Scientist: The target is a mannose-6-phosphate isomerase type II C-terminal domain-containing protein from the Parcubacteria group: MEEFYSKDILIGIKVSSFSSGTHPITNSSESIQIITLKQPVGTEVKIHGHRPENRVTTTLQECLIVKKGKIKIELYGQDKKHVTDIIINAGEFFILLNGIWAVHFLEDSEVVEVKNGPYKDDKISIEL

The starting nanobody, numbered sequentially along the chain, is: QVQLVETGGGLVQAGGSLRLSCVASGGTFSNYRMGWFRQAPGKERDFVAGISAVDGNAYYQDSVKGRFTISRDNAKNTVYLQMNSLKPEDTAVYYCKATNRFPGPSSPEGEVWGRGTLVTVSS

Modelled complex:
């Protein structure tokens, strides 16, 4: 995986392949919890549930999972400085933790976007 | 737990070079993101350079790009800052920082700072 920083701030993570086992990708304090599982056939996650908890988050974080096609992410820090452009291919995903981005569809694509809820009308336009 | 000791500071003329070292003890060094910060007199501590634990990519403050190089040697539990083309504005106490994104019982601290090493650049 690749980590992207604005100064000392982790702003994004690209995951192209999975390591064997169960791996947290985001720190437990992040609003979005991303974990990869790469397990052999016959592995069981036993029947379970989760107790209700009060969960409070302020920072919106997103994960883009490319099922089909190809996208380009223009990644910026909160200081509006360009960090890099990132290509995300089918089978890969990108996590935006703290930053500003633009997304370009380079091919006809199918993408899952996951973000912490609830939904709010919080999008702002950024001039660079 | 993890302790960081910086060395290599000193007095140097403008245009000169210094190499800072930060030796880590008391943890699994390869799990830590390493960085350098600096604090000039009367100013806040400011980011200089960082190096990822996972991909080894280096990140720099704009004012030091092309002049400073961060590197790490996991076998020696050491991170370096090679400082070239030094300017009087680079005068500061330089601090090493270690960050573990996944603190746990054997590594309870998320970030650790060194004691600092003074770099003075004379004109």

Colleague: All structures and binding effects here are computed, not measured.

Scientist: What does V54N do? The binder's V54, in CDR2, rests against the target's M1 and E3.

Colleague: It brings a large predicted loss, and no reliable pose emerges. A polar amide may be a poor replacement for valine's nonpolar contact in this setting.

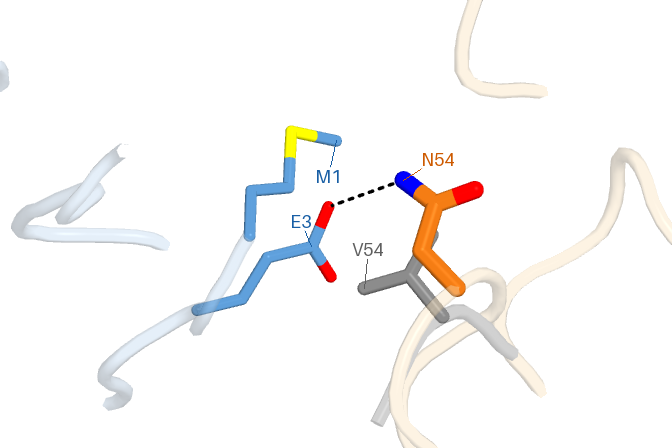
V54N near target M1 and E3, with the old side chain gray, the new one orange and target residues blue. The close-ups each come from a single predicted structure, whose polar contacts are dashed; the discussion ignores those that don't recur across predictions.

Scientist: And V54N/F102I? F102, in CDR3, lies along target P24, I25, T26 and N27.

Colleague: The pair is predicted to be harmful, though less so than V54N alone. With no dependable pose, that difference goes unexplained.

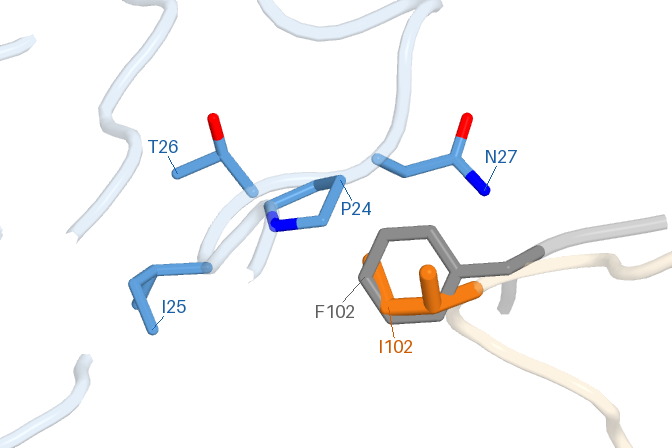
F102I beside target residues P24 to N27.

Scientist: D55 in CDR2 touches target E2 and hydrogen-bonds to the E3 backbone. How does D55S fare?

Colleague: The predicted loss is large, and the binder's placement becomes uncertain. Serine may be too short to keep that bond.

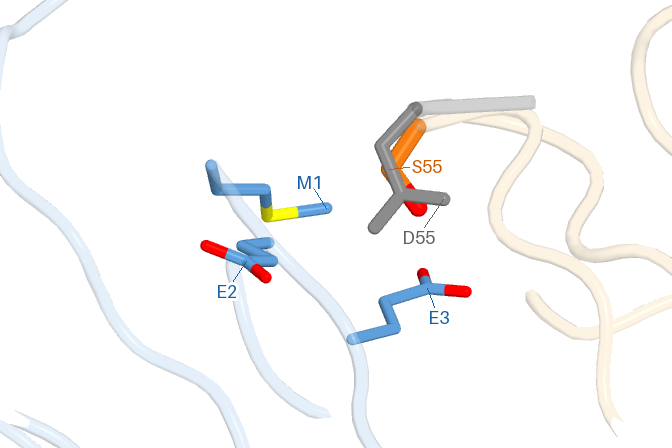
D55S near target M1, E2 and E3.

Scientist: What about V54N/P105K? It changes the valine against M1 and E3, plus a CDR3 proline with no steady target contact.

Colleague: It is predicted to be very harmful, with no trustworthy pose. V54N alone does much the same, so lysine offers no evident rescue.

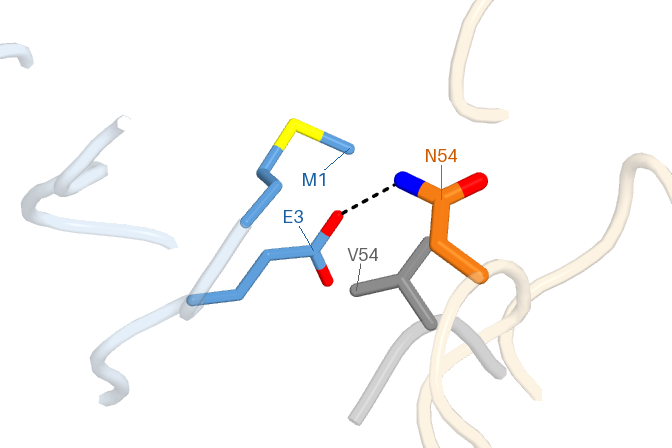
V54N beside target M1 and E3.

Scientist: Take R33F/D55M. R33, in CDR1, leans on target Y5 and forms a salt bridge with D8, while D55 contacts E2 and E3.

Colleague: A large predicted loss follows, without a settled pose. Neither nonpolar side chain can reproduce the old polar bonds, though their effects can't be separated.

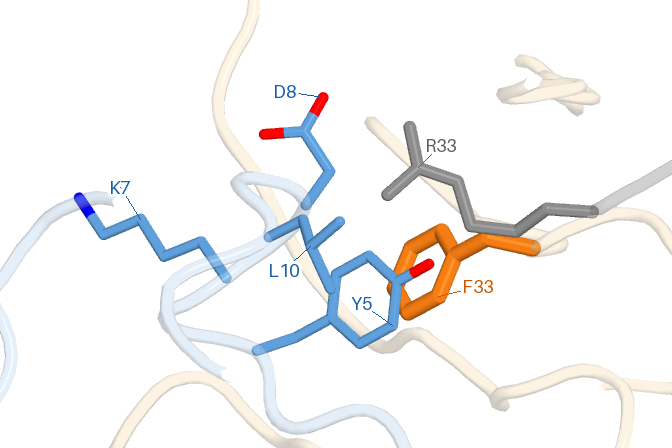
R33F near target Y5, K7, D8 and L10.

Scientist: How about S52K/F102T? S52, in CDR2, hydrogen-bonds to target E3, and F102 covers P24 to N27.

Colleague: This mutant is predicted to be very harmful and has no clear pose. Lysine may be too long, or threonine too small to replace the ring.

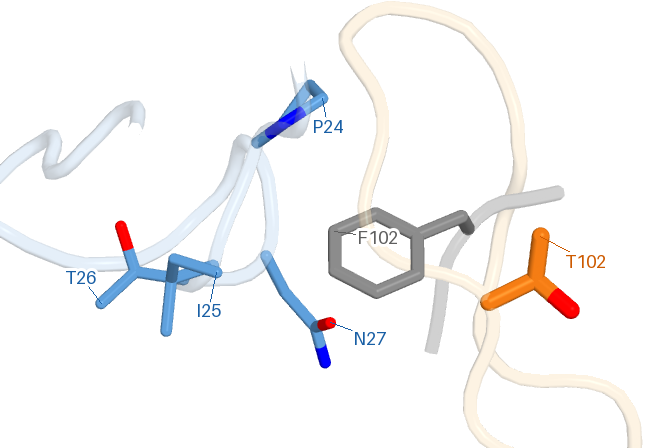
F102T beside target residues P24 to N27.

Scientist: And S52N/V54N, replacing the serine bonded to E3 and the valine against M1 and E3?

Colleague: That gives a large predicted gain and becomes the working design. N52 hydrogen-bonds to the target's E3 backbone and sits against Y5, while N54 hydrogen-bonds to E3. The binder's Y59 adds a bond to the Y5 backbone. Since V54N alone is predicted to be harmful, N52 probably anchors the loop so that N54 becomes usable, but no mutant tests S52N alone.

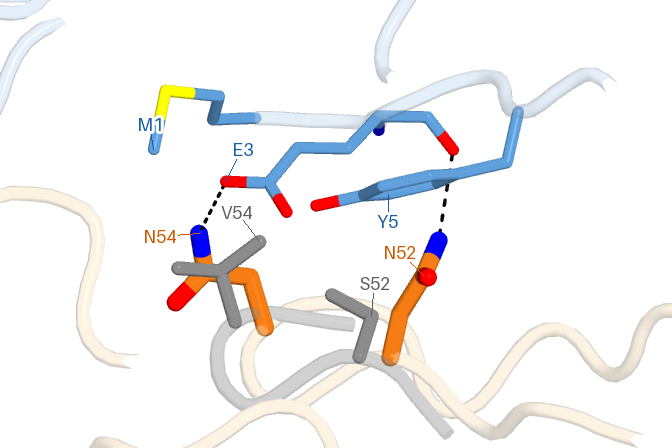
S52N and V54N with target M1, E3 and Y5.

Scientist: Y59, in CDR2, now bonds to the backbone of target E3 and Y5 and lies against F4 and Y5. What does Y59P do?

Colleague: It is predicted to be helpful and joins the working design. P59 nestles against Y5 and K7. The binder's N54 loses its bond to E3 and D55 its earlier one, but backbone-to-backbone bonds appear from D55 to M1 and E3, and from N57 to E3. Removing the bulky ring plausibly lets CDR2 pair directly with the target's first strand.

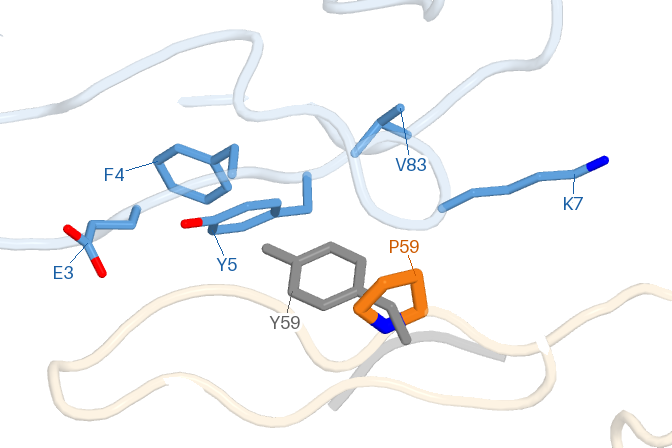
Y59P with target E3, F4, Y5, K7 and V83.

Scientist: From there, what about N52D/F102Y? N52 contacts the E3 backbone and Y5, and F102 still meets P24 to N27.

Colleague: The result is a large predicted loss, with no convincing pose. Aspartate lacks asparagine's side-chain hydrogen-bond donor and brings negative charge near E3, though tyrosine's added hydroxyl could also contribute.

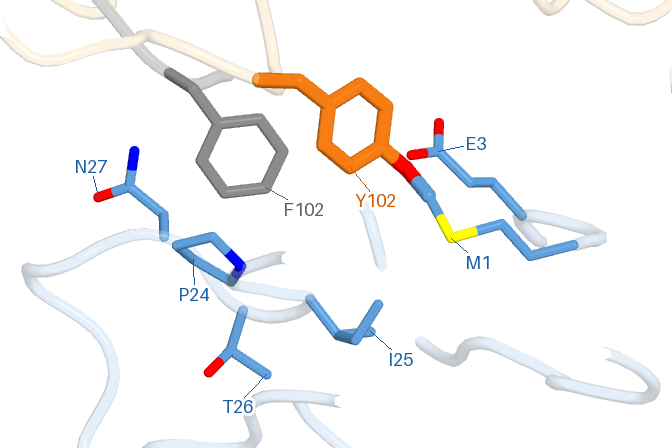
F102Y near target M1, E3 and P24 to N27.

Scientist: Consider R33N/G56M. R33 engages target Y5, D8 and the K7 backbone, while G56 in CDR2 only grazes E2, E3 and F4.

Colleague: Together they are predicted to be very harmful, leaving the pose unresolved. Asparagine cannot form the salt bridge, and methionine may crowd the strand pairing.

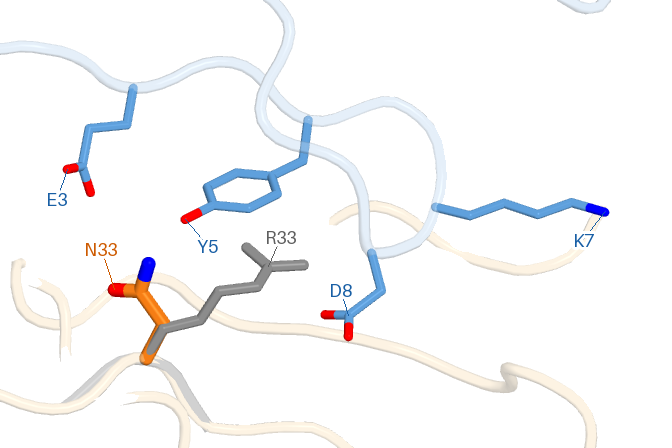
R33N laid onto the earlier design's pose, near target E3, Y5, K7 and D8.

Scientist: What of R33M by itself, changing only that arginine against Y5, K7 and D8?

Colleague: It gives a large predicted loss and no reliable pose. Methionine keeps a long, flexible chain, which suggests that arginine's charged, hydrogen-bonding tip is what matters.

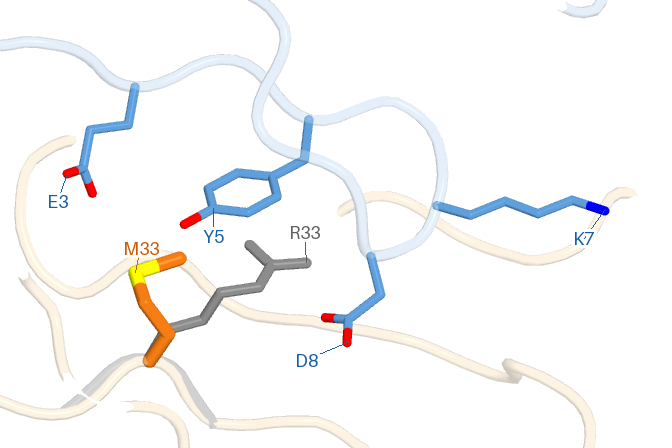
R33M laid onto the earlier design's pose, near target E3, Y5, K7 and D8.

Scientist: K97, in CDR3, also forms a salt bridge with target D8. How does K97R compare?

Colleague: It is predicted to be harmful. R97 keeps the bridge, and the binder's Q61 gains a bond to K7, but R33 loses its own bridge to D8, and N54 and D55 lose contacts with M1. The larger charged group may displace R33.

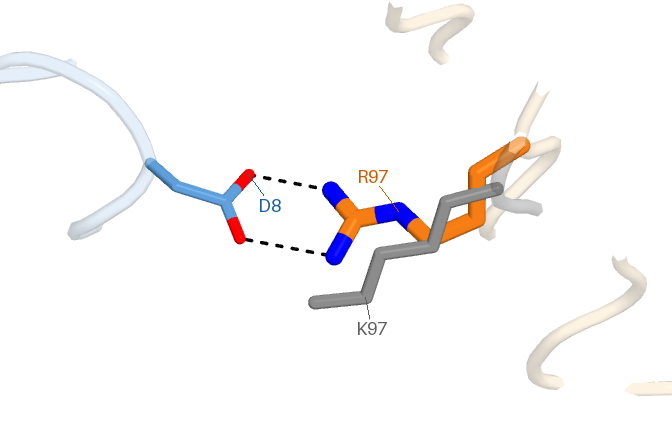
K97R beside target D8.

Scientist: P59 sits against target Y5 and K7. What happens with P59K?

Colleague: The predicted loss is large. K59 only brushes Y5 and V83. N54 shifts to bond with the M1 backbone and touch E3, while D55 loses its M1 bond and E2 contact. Giving up proline's compact fit probably unsettles the loop.

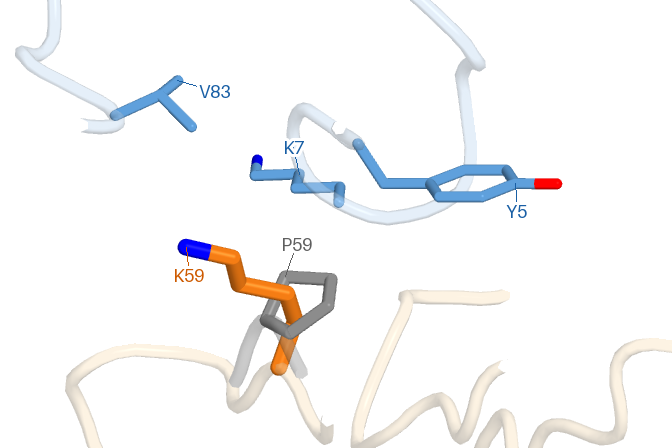
P59K with target Y5, K7 and V83.

Scientist: And R101G? R101, in CDR3, makes a salt bridge with target E3, touches L10, bonds to the I25 backbone and uses its own backbone to bond to N27.

Colleague: That is predicted to be very harmful, and no dependable pose remains. Arginine links the target's first strand to the loop around I25, which glycine presumably cannot do.

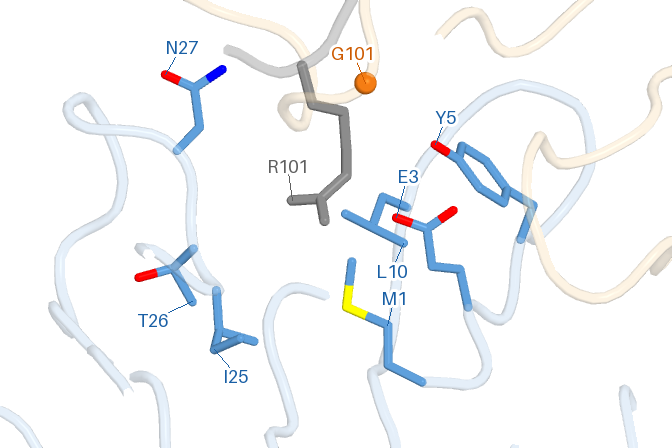
R101G laid onto the earlier design's pose, near target E3, L10, I25 and N27.

Scientist: What about D55F/R101S? D55 pairs by its backbone with M1 and E3 and touches E2, while R101 spans E3, L10, I25 and N27.

Colleague: A large loss is predicted, with the placement uncertain. Serine lacks arginine's reach and charge, which may be enough to explain it, so phenylalanine's share is unknown.

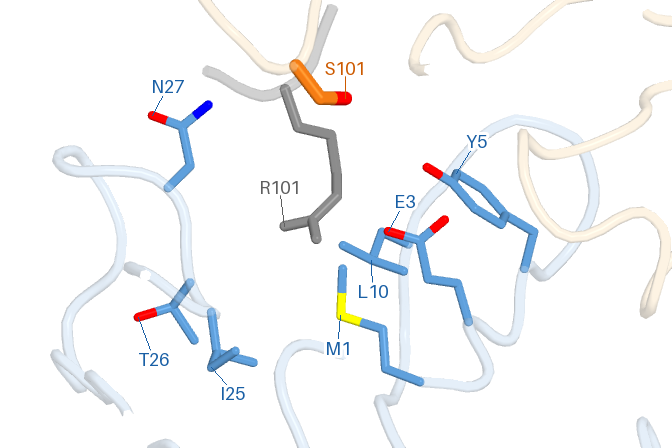
R101S laid onto the earlier design's pose, near target E3, L10, I25 and N27.

Scientist: How does P59E/R101P fare, replacing the proline against Y5 and K7 and that same bridging arginine?

Colleague: It is predicted to be very harmful. E59 touches Y5 and S6 and bonds to the backbone of K7 and D8, but P101 retains only the backbone bond to N27. R33 loses its K7 bond, and N54 and D55 lose contacts with M1. The new contacts apparently fail to compensate, though neither substitution is isolated.

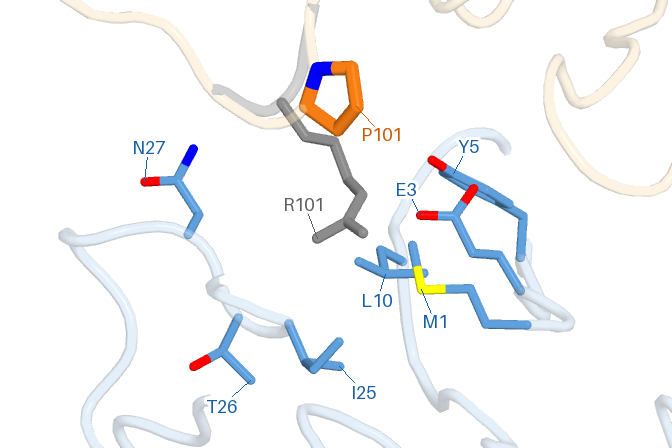
R101P near target E3, L10, I25 and N27.

Scientist: And P59D alone, at that contact with Y5 and K7?

Colleague: It brings a predicted loss. D59 scarcely reaches Y5 and D8. N54 and D55 regain their earlier bonds to E3, but D55's backbone pairing with M1 and E3 goes, as does R33's bond to K7. With either charge at position 59 faring worse, proline's shape seems to be the advantage.

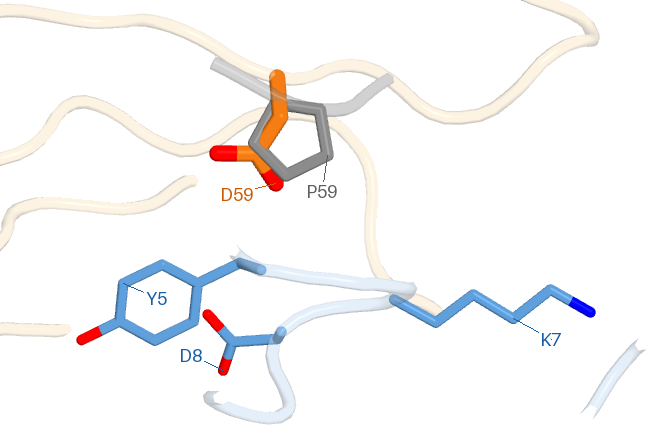
P59D with target Y5, K7 and D8.

Scientist: N57, in CDR2, pairs with the target's E3 backbone, touches F4 and bonds to the Y5 backbone. What does N57Y do?

Colleague: The predicted loss is large. Y57 lies against F4 and Y5 and keeps the Y5 bond, but the backbone pairing of both 55 and 57 disappears, along with N54's contact with M1. D55 regains a different bond to E3. The ring probably pushes CDR2 off the strand.

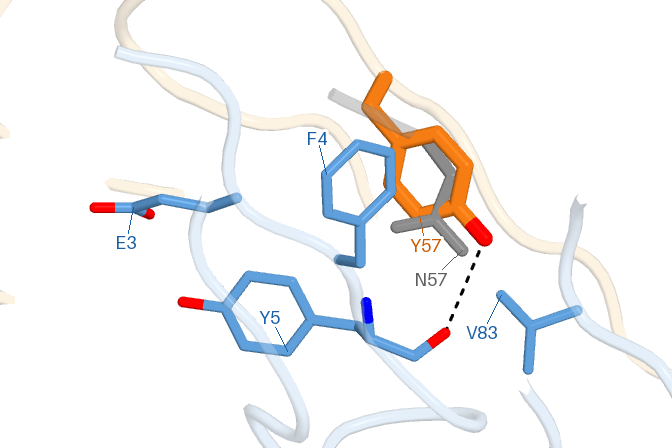
N57Y with target E3, F4, Y5 and V83.

Scientist: Which design is best overall?

Colleague: S52N/V54N/Y59P, a large predicted gain over the start, with a confidently modelled interface: QVQLVETGGGLVQAGGSLRLSCVASGGTFSNYRMGWFRQAPGKERDFVAGINANDGNAPYQDSVKGRFTISRDNAKNTVYLQMNSLKPEDTAVYYCKATNRFPGPSSPEGEVWGRGTLVTVSS

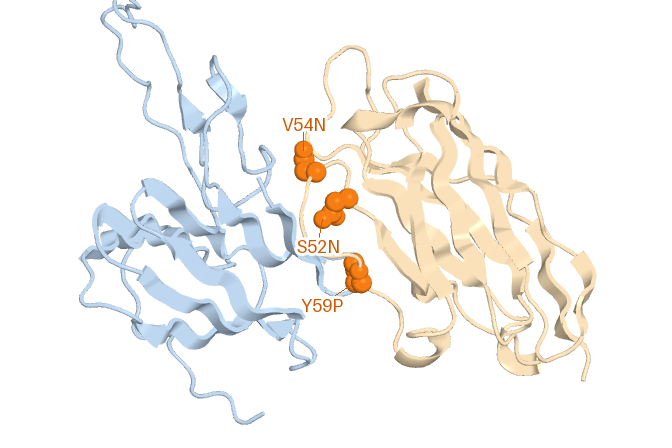
The final complex, with the target pale blue, the binder pale orange and side chains that differ from the start as orange spheres.

Scientist: What does this target want from a binder?

Colleague: The predictions favor a CDR2 that lies closely along target M1 to Y5, with small polar residues N52, D55 and N57 and a compact proline at 59. Asparagine at 54 is favored only alongside N52. They also favor positive charges facing the target's acids: R33 and K97 at D8, and R101 at E3, reaching across to I25. F102 covers target P24 to N27, although its replacements appear only in pairs. Framework F37 and F47 against D8, and D62 bridging to target K81, are present but untested.

The predictions argue against removing either arginine, enlarging K97, shortening D55, putting a charge at 59, or placing aromatic rings at 57 or 59, where they seem to obstruct backbone pairing.